The surface this nanobody covers is a mostly helical face of a glutamyl-tRNA amidotransferase from the Bacteroidota/Chlorobiota group, where charged and polar side chains mingle with hydrophobic ones beside a short loop. All structures here are predictions, and every verdict on binding is computed from them rather than measured.

Target: MLIETIRKDMQKAKMAKETVKANLLSTLYAEIFTQSKSGKEMTEDDEFKIIRKFIKNADDTIALGVSEEAVTKLNEEKKILEAYLPAQLSKEKIEEIITSLVAEGKTMKEIMPYFKENHNGLYDGRMVSEIVKAKTA

Starting nanobody: EVQLVESGGGLVQAGESLRLSCAASGSISRFYNVGWYRQPPGKQREGVAAIQFPSQPYYAESVKGRFAISKANAKNTVYLQMNSLRPEDTAVYYCKVNDADYDYWGQGTQVTVSS

The two are predicted to dock like this:
Amino acid sequence: MLIETIRKDMQKAKMAKETVKANLLSTLYAEIFTQSKSGKEMTEDDEFKIIRKFIKNADDTIALGVSEEAVTKLNEEKKILEAYLPAQLSKEKIEEIITSLVAEGKTMKEIMPYFKENHNGLYDGRMVSEIVKAKTA
Amino acid sequence: EVQLVESGGGLVQAGESLRLSCAASGSISRFYNVGWYRQPPGKQREGVAAIQFPSQPYYAESVKGRFAISKANAKNTVYLQMNSLRPEDTAVYYCKVNDADYDYWGQGTQVTVSS
């Protein structure tokens, strides 16, 4: 589970006086811990979903037109968060997979579950949907 | 699905204040960016203010010092206190919340600031 790795990294960042990293990981650890208490079994995919929410939140904040100092801090935070995520499937790899599935006669109805079952958390669902539409039009 | 309803808009004079409210149909404590956006007449929608999870407010430079965003998790409501209003603050104001997968938007409330 990522929560234990995050806890250890948080402690290392505190000892190294890496304040931005320490504060970010403290917030992330607390959120994962809180959701683990919700009565719902926590999976690794649930942890990745939380990390992606933090990244999206940072992107949305940058888009407000905030100060340059805030942008710099938020981009540093995103870099730290991205290091915990598994390698994302590239657009080229997603296209390759979809092309193969379309060649097998698969439709959107079959391709979207394939990605959820085999690559959960490693792709942008909007990108997959758009590529499927382009290759089946 | 989350539904958002904005209220508190209206016509005011320059220099006056308004407070916008955004009521959510679900718990807002679990959303990772809650905020306000606006669309001035004939312009693109632009960001105004947001609360970065869990509680850190951020503001567009054009409103910093005049506007204050807050939320009341117990009421599932997001607020925007708008002070020292200017004619250029005239816009339709939208509430937004997000999760990792989707942004959810309200229908908007009109704010008109006359000189």

Residues are numbered sequentially along each chain, not by an antibody scheme. Every substitution is in the binder, and each mutant is built on and compared with the reference, the best design so far, which is initially the starting nanobody.

What happens with alanine in place of Phe53 and serine in place of Asp101? The pair is predicted to be neutral and is not kept. In CDR2, Phe53 rests against the target's Glu31 and Phe54, whereas alanine only grazes target Thr27. In CDR3, Asp101 has no steady partner, and serine just reaches target Lys49. The ring seems dispensable, at least in this combination.

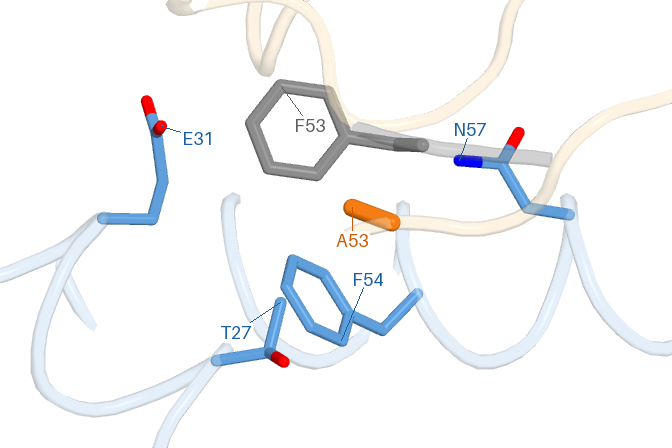
Alanine in place of binder Phe53 near target Thr27, Glu31, Phe54 and Asn57, with the old side chain gray, the new one orange and target residues blue. The close-ups each come from a single predicted structure, whose polar contacts are dashed; some don't hold up in repeat predictions, and the text doesn't count them.

How does lysine in place of Tyr32 fare? This mutant is predicted to bind more weakly. Tyr32, in CDR1, hydrogen-bonds to the target's Glu31 and Gln35, lies against its Glu31, Lys53 and Phe54, and makes a backbone hydrogen bond to its Asn57. The mutant cannot be placed reliably on the target. Lysine might pair with the glutamate, but probably cannot replace the ring's broad contact.

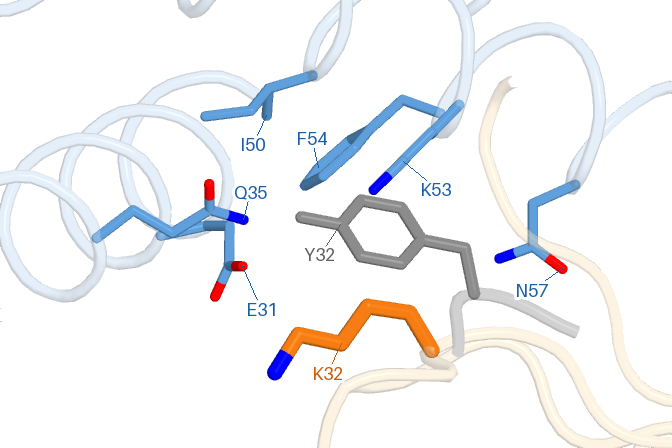
Lysine in place of binder Tyr32, overlaid on the reference pose near target Glu31, Gln35, Lys53 and Phe54.

What about arginine in place of Tyr32, with tyrosine in place of Asp103? The combination is predicted to be deleterious. It removes the Tyr32 side chain and an aspartate in CDR3 that brushes target Lys56. The resulting pose is uncertain, and neither substitution can be blamed alone.

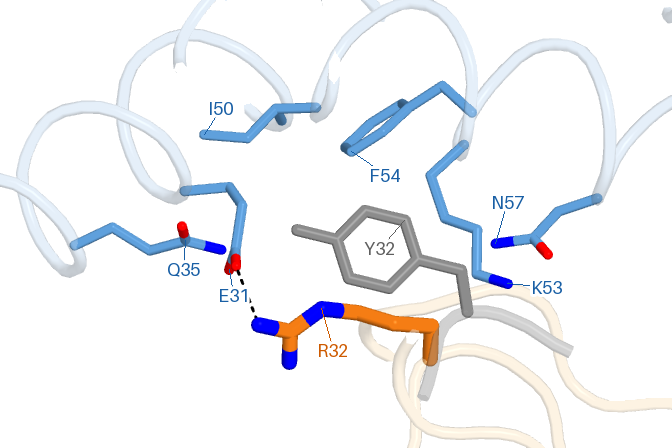
Arginine in place of binder Tyr32, beside target Glu31, Gln35, Lys53 and Phe54.

What does lysine in place of Tyr58 do? The mutant is predicted to bind far worse, with no dependable pose. Tyr58, in CDR2, sits on the target's Thr61, Val66 and Ala70. This largely nonpolar patch plausibly suits a ring better than a flexible, charged chain.

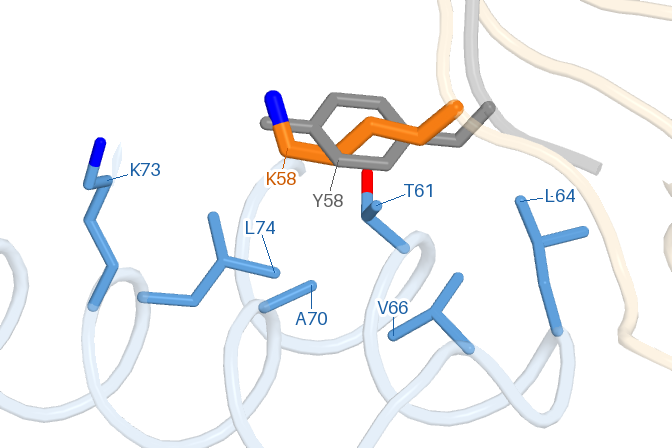
Lysine in place of binder Tyr58, near target Thr61, Val66, Ala70 and Lys73.

And tyrosine in place of Gln52, with serine in place of Asn98? Weaker binding is predicted. Gln52, in CDR2, lightly touches the target's Asn57, Ala58, Thr61, Leu74 and Glu77, while Asn98, in CDR3, skims target Lys56. A ring might crowd position 52, but the paired substitutions and an unreliable pose leave the cause open.

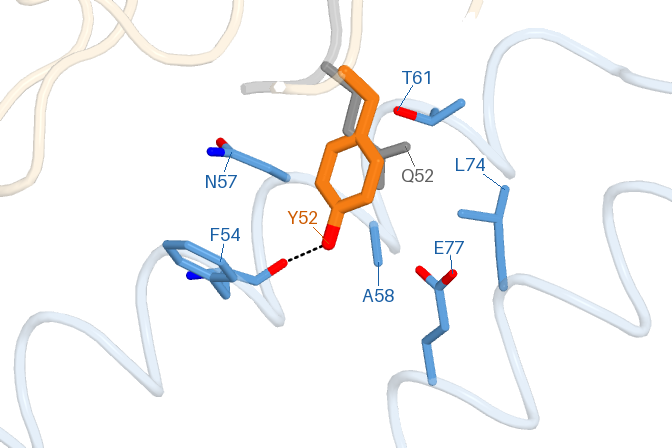
Tyrosine in place of binder Gln52, among target Asn57, Ala58, Thr61, Leu74 and Glu77.

How does tryptophan in place of Asp103 compare? It is predicted to bind worse. The indole presses against target Lys56, which aspartate hardly reaches, and binder Tyr32 gains packing with target Asn57. However, binder Lys96 loses its salt bridge to target Asp60. That loss, or the removal of a negative charge near Lys56, may outweigh the added contact.

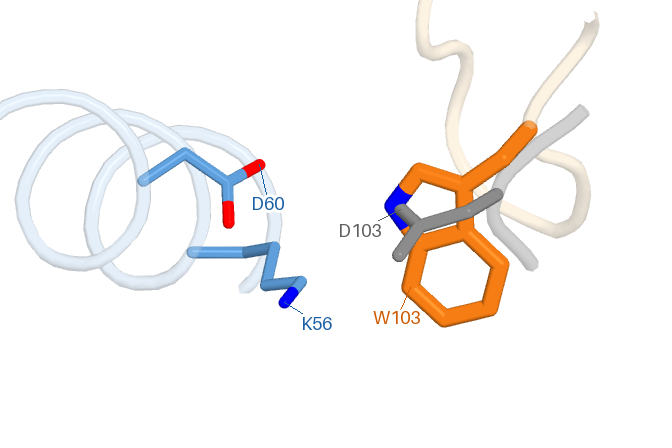
Tryptophan in place of binder Asp103, beside target Lys56 and Asp60.

What comes of glycine in place of Ala50 and asparagine in place of Asp103? Together they are predicted to be strongly deleterious, leaving no trustworthy pose. Ala50, in CDR2, only grazes target Leu64, as Asp103 does target Lys56. Such faint contacts do not explain so large a drop.

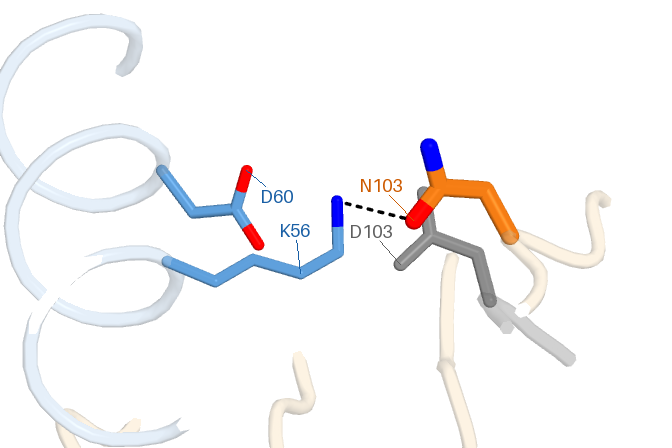
Asparagine in place of binder Asp103, near target Lys56 and Asp60.

What is the effect of tyrosine in place of Phe53? Predicted binding is about the same, so the reference stays. The ring keeps its contacts with the target's Glu31 and Phe54, adds Thr27, and now hydrogen-bonds to Glu31. Binder Tyr32 also gains packing with target Asn57, while binder Lys96 loses its salt bridge to target Asp60. Gains and losses may cancel.

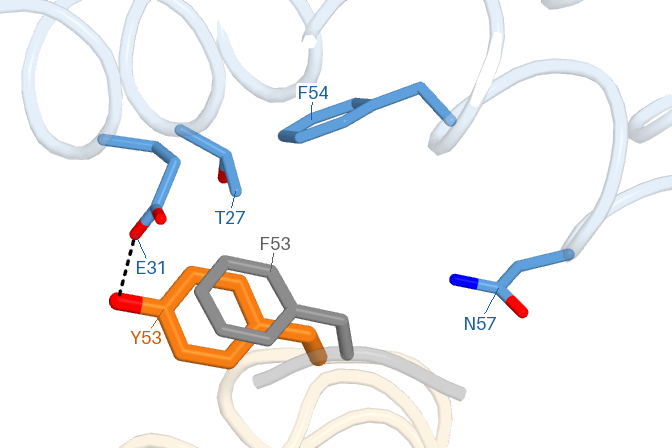
Tyrosine in place of binder Phe53, beside target Thr27, Glu31 and Phe54.

How about glutamine in place of Tyr58? This mutant is predicted to bind much more weakly and has no convincing pose. Glutamine is uncharged, so lysine's charge is unlikely to be the whole story here. Both lack the ring that covers the target's Thr61, Val66 and Ala70.

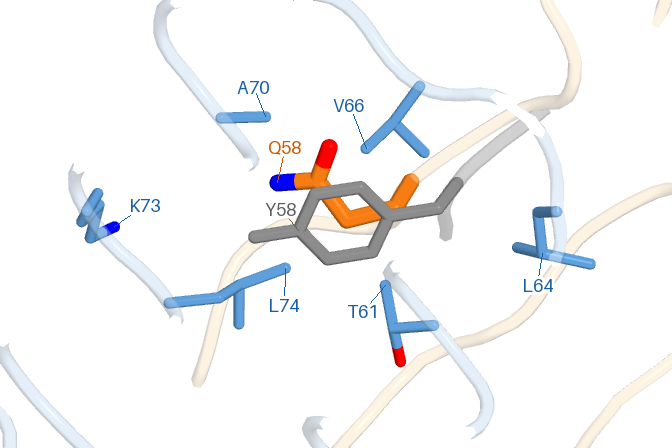
Glutamine in place of binder Tyr58, near target Thr61, Val66 and Ala70.

What follows from phenylalanine in place of Ile51? The substitution is predicted to be neutral and is not retained. Ile51, in CDR2, makes no lasting contact, and phenylalanine only skims target Asn57. Neighbouring Ala50 settles against target Leu64, apparently too small a gain to matter.

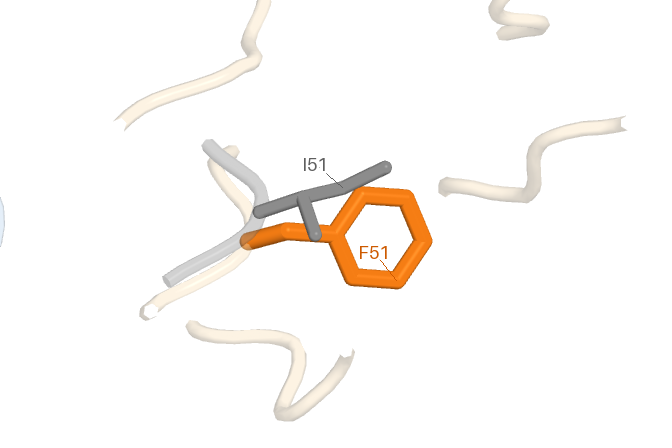
Phenylalanine in place of binder Ile51, with no target residue close enough to be drawn.

What does asparagine in place of Tyr32 change? Binding is predicted to be worse. Asparagine keeps the backbone hydrogen bond to target Asn57 and the contact with target Lys53, but loses the target's Glu31, Gln35 and Phe54. It is probably too short to span them.

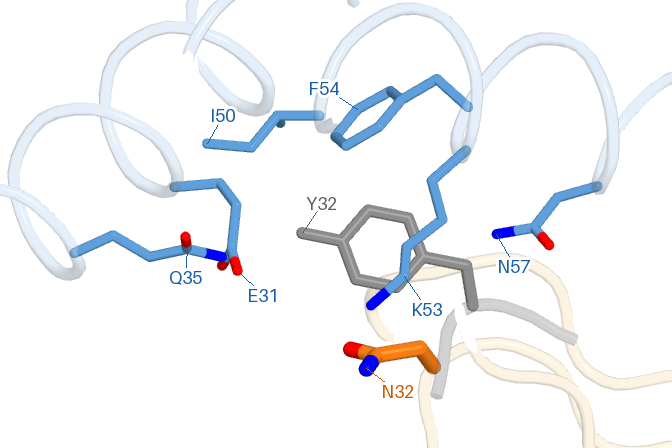
Asparagine in place of binder Tyr32, near target Glu31, Gln35, Lys53, Phe54 and Asn57.

How do threonine in place of Gln52 and lysine in place of Asn98 fare? The pair is predicted to be highly deleterious, and its pose is uncertain. Threonine may fall short of glutamine's light contacts, and lysine could bring a like charge near target Lys56, but their effects cannot be separated.

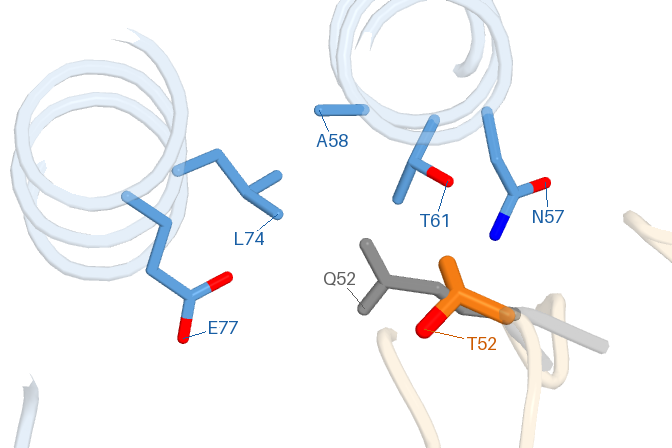
Threonine in place of binder Gln52, near target Asn57, Ala58, Thr61, Leu74 and Glu77.

And arginine in place of Tyr58? Far weaker binding is predicted, without a reliable pose. Arginine has a flat end, but it is charged and seems no better than lysine or glutamine at covering the patch around target Val66.

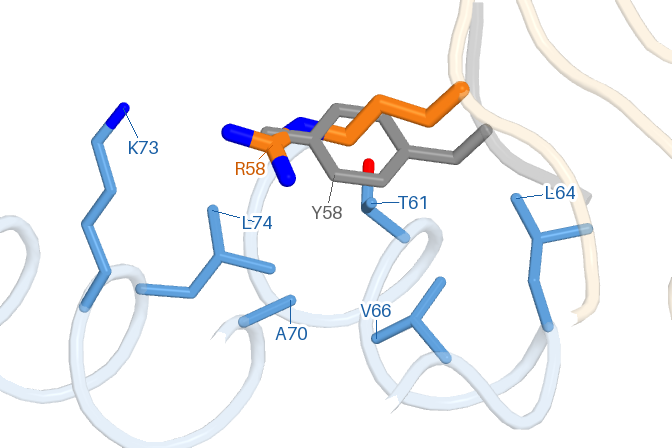
Arginine in place of binder Tyr58, near target Thr61, Val66, Ala70 and Lys73.

What about threonine in place of Tyr32, with glutamine in place of Ala100? This mutant is predicted to bind about as well as the reference, which stays. Threonine only brushes the target's Lys53 and Asn57. In CDR3, Ala100 rests on target Lys53, whereas glutamine hydrogen-bonds to target Gln35, a former partner of Tyr32. That may compensate, though neither substitution is tested alone.

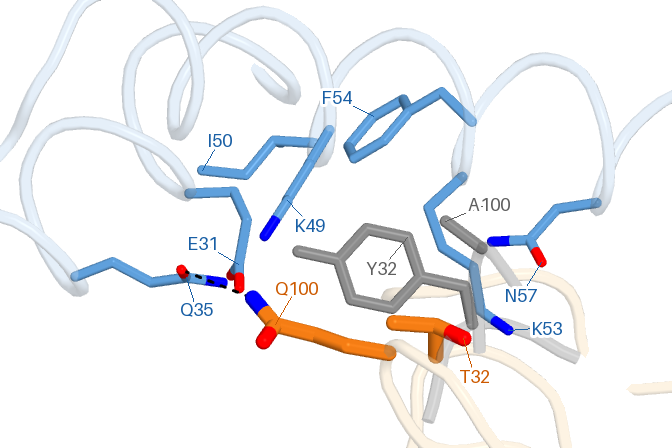
Threonine in place of binder Tyr32 and glutamine in place of Ala100, near target Glu31, Gln35, Lys53 and Asn57.

What happens with asparagine in place of Tyr32 and arginine in place of Tyr58? The mutant is predicted to bind far worse and cannot be positioned with confidence. Each substitution is unfavorable alone, and together they remove ring contacts around both target Phe54 and target Val66.

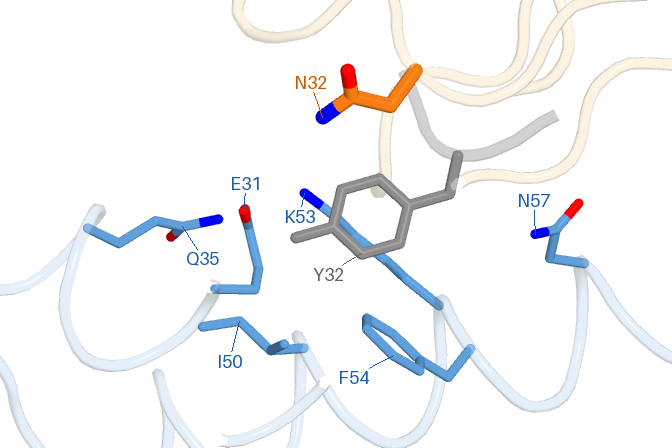
Asparagine in place of binder Tyr32, overlaid on the reference pose near target Glu31, Gln35, Lys53 and Phe54.

What does glycine in place of Asp101 do? It is predicted to be neutral and is not carried forward. Neither residue holds a steady contact with the target, so there is presumably little to lose. Binder Ala50 gains packing with target Leu64, to no evident benefit.

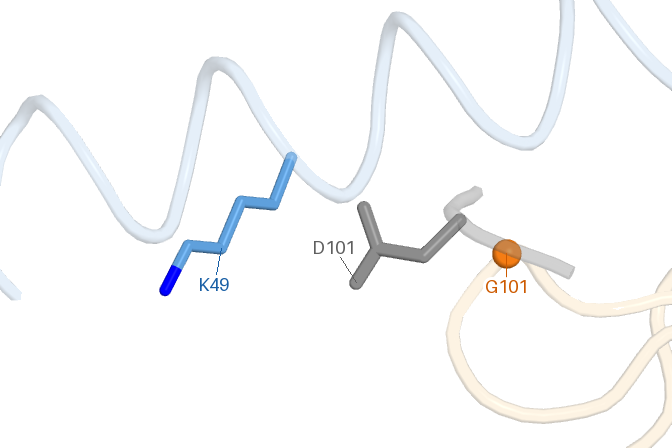
Glycine in place of binder Asp101, near target Lys49.

How do leucine in place of Val34 and leucine in place of Ala100 compare? This mutant is predicted to bind far more tightly and becomes the reference. Ala100 contacts only target Lys53, while leucine spreads across the target's Lys49, Ile50 and Lys53, where isoleucine and the lysines' hydrocarbon stems offer a nonpolar surface. Binder Asn98 also gains a hydrogen bond to target Asn57. Position 34, in CDR1, has no steady target contact before or after, but could shape the loops, so Leu100 cannot take sole credit.

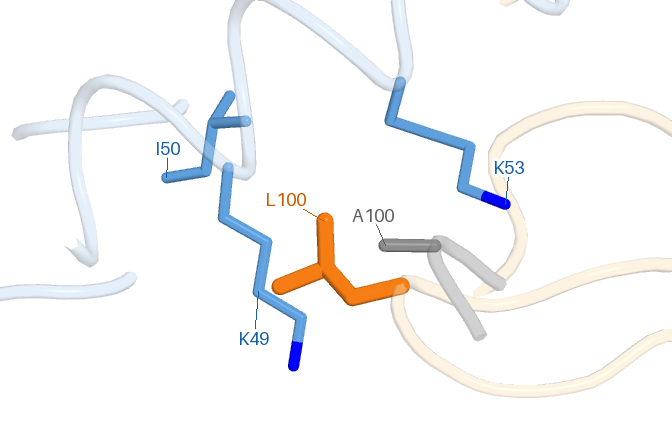
Leucine in place of binder Ala100, beside target Lys49, Ile50 and Lys53.

What is the effect of methionine in place of Asn33? It is predicted to be beneficial, and this mutant, which retains both leucines, becomes the reference. Asn33, in CDR1, lies against target Asn57 alone. Methionine keeps that contact and reaches the target's Asp60 and Thr61, suggesting that a longer, flexible, nonpolar chain fits better along this helix.

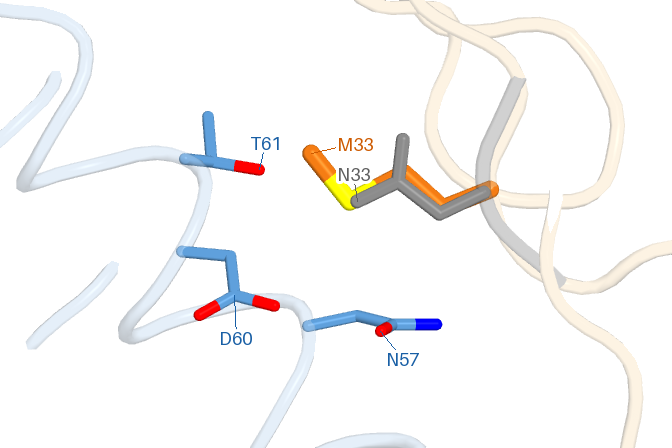
Methionine in place of binder Asn33, beside target Asn57, Asp60 and Thr61.

The best design overall carries Met33, Leu34 and Leu100. It has a confidently modelled interface and is predicted to bind far better than the starting nanobody.

Final nanobody: EVQLVESGGGLVQAGESLRLSCAASGSISRFYMLGWYRQPPGKQREGVAAIQFPSQPYYAESVKGRFAISKANAKNTVYLQMNSLRPEDTAVYYCKVNDLDYDYWGQGTQVTVSS

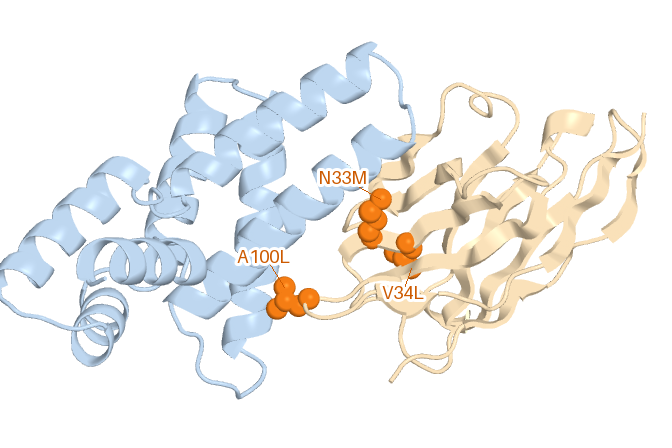
The final complex, with the target pale blue, the binder pale orange and side chains that differ from the start shown as orange spheres.

For this target, the predictions favor broad packing along the helices, supported by polar contacts. Binder Tyr58, which ends up on the target's Thr61, Ala70 and Leu74, appears especially sensitive: lysine, glutamine and arginine all cost heavily. Binder Tyr32 packs against the target's Lys53 and Phe54 and hydrogen-bonds to its Glu31, and replacing it is neutral only with threonine alongside Gln100. The predictions also favor methionine at binder position 33 and leucine at 100, the latter tested only together with Leu34.

Around these, binder Tyr37 covers target Leu64, Asn98 hydrogen-bonds to target Asn57, and Asp101 forms a salt bridge with target Lys49 in the final model. Binder positions 51, 53 and 101 look tolerant in the starting design. The models argue against charged or amide replacements for Tyr32 and Tyr58 and against tryptophan at 103, and they suggest caution at 50, 52 and 98, where only paired substitutions are tested and all are predicted to weaken binding.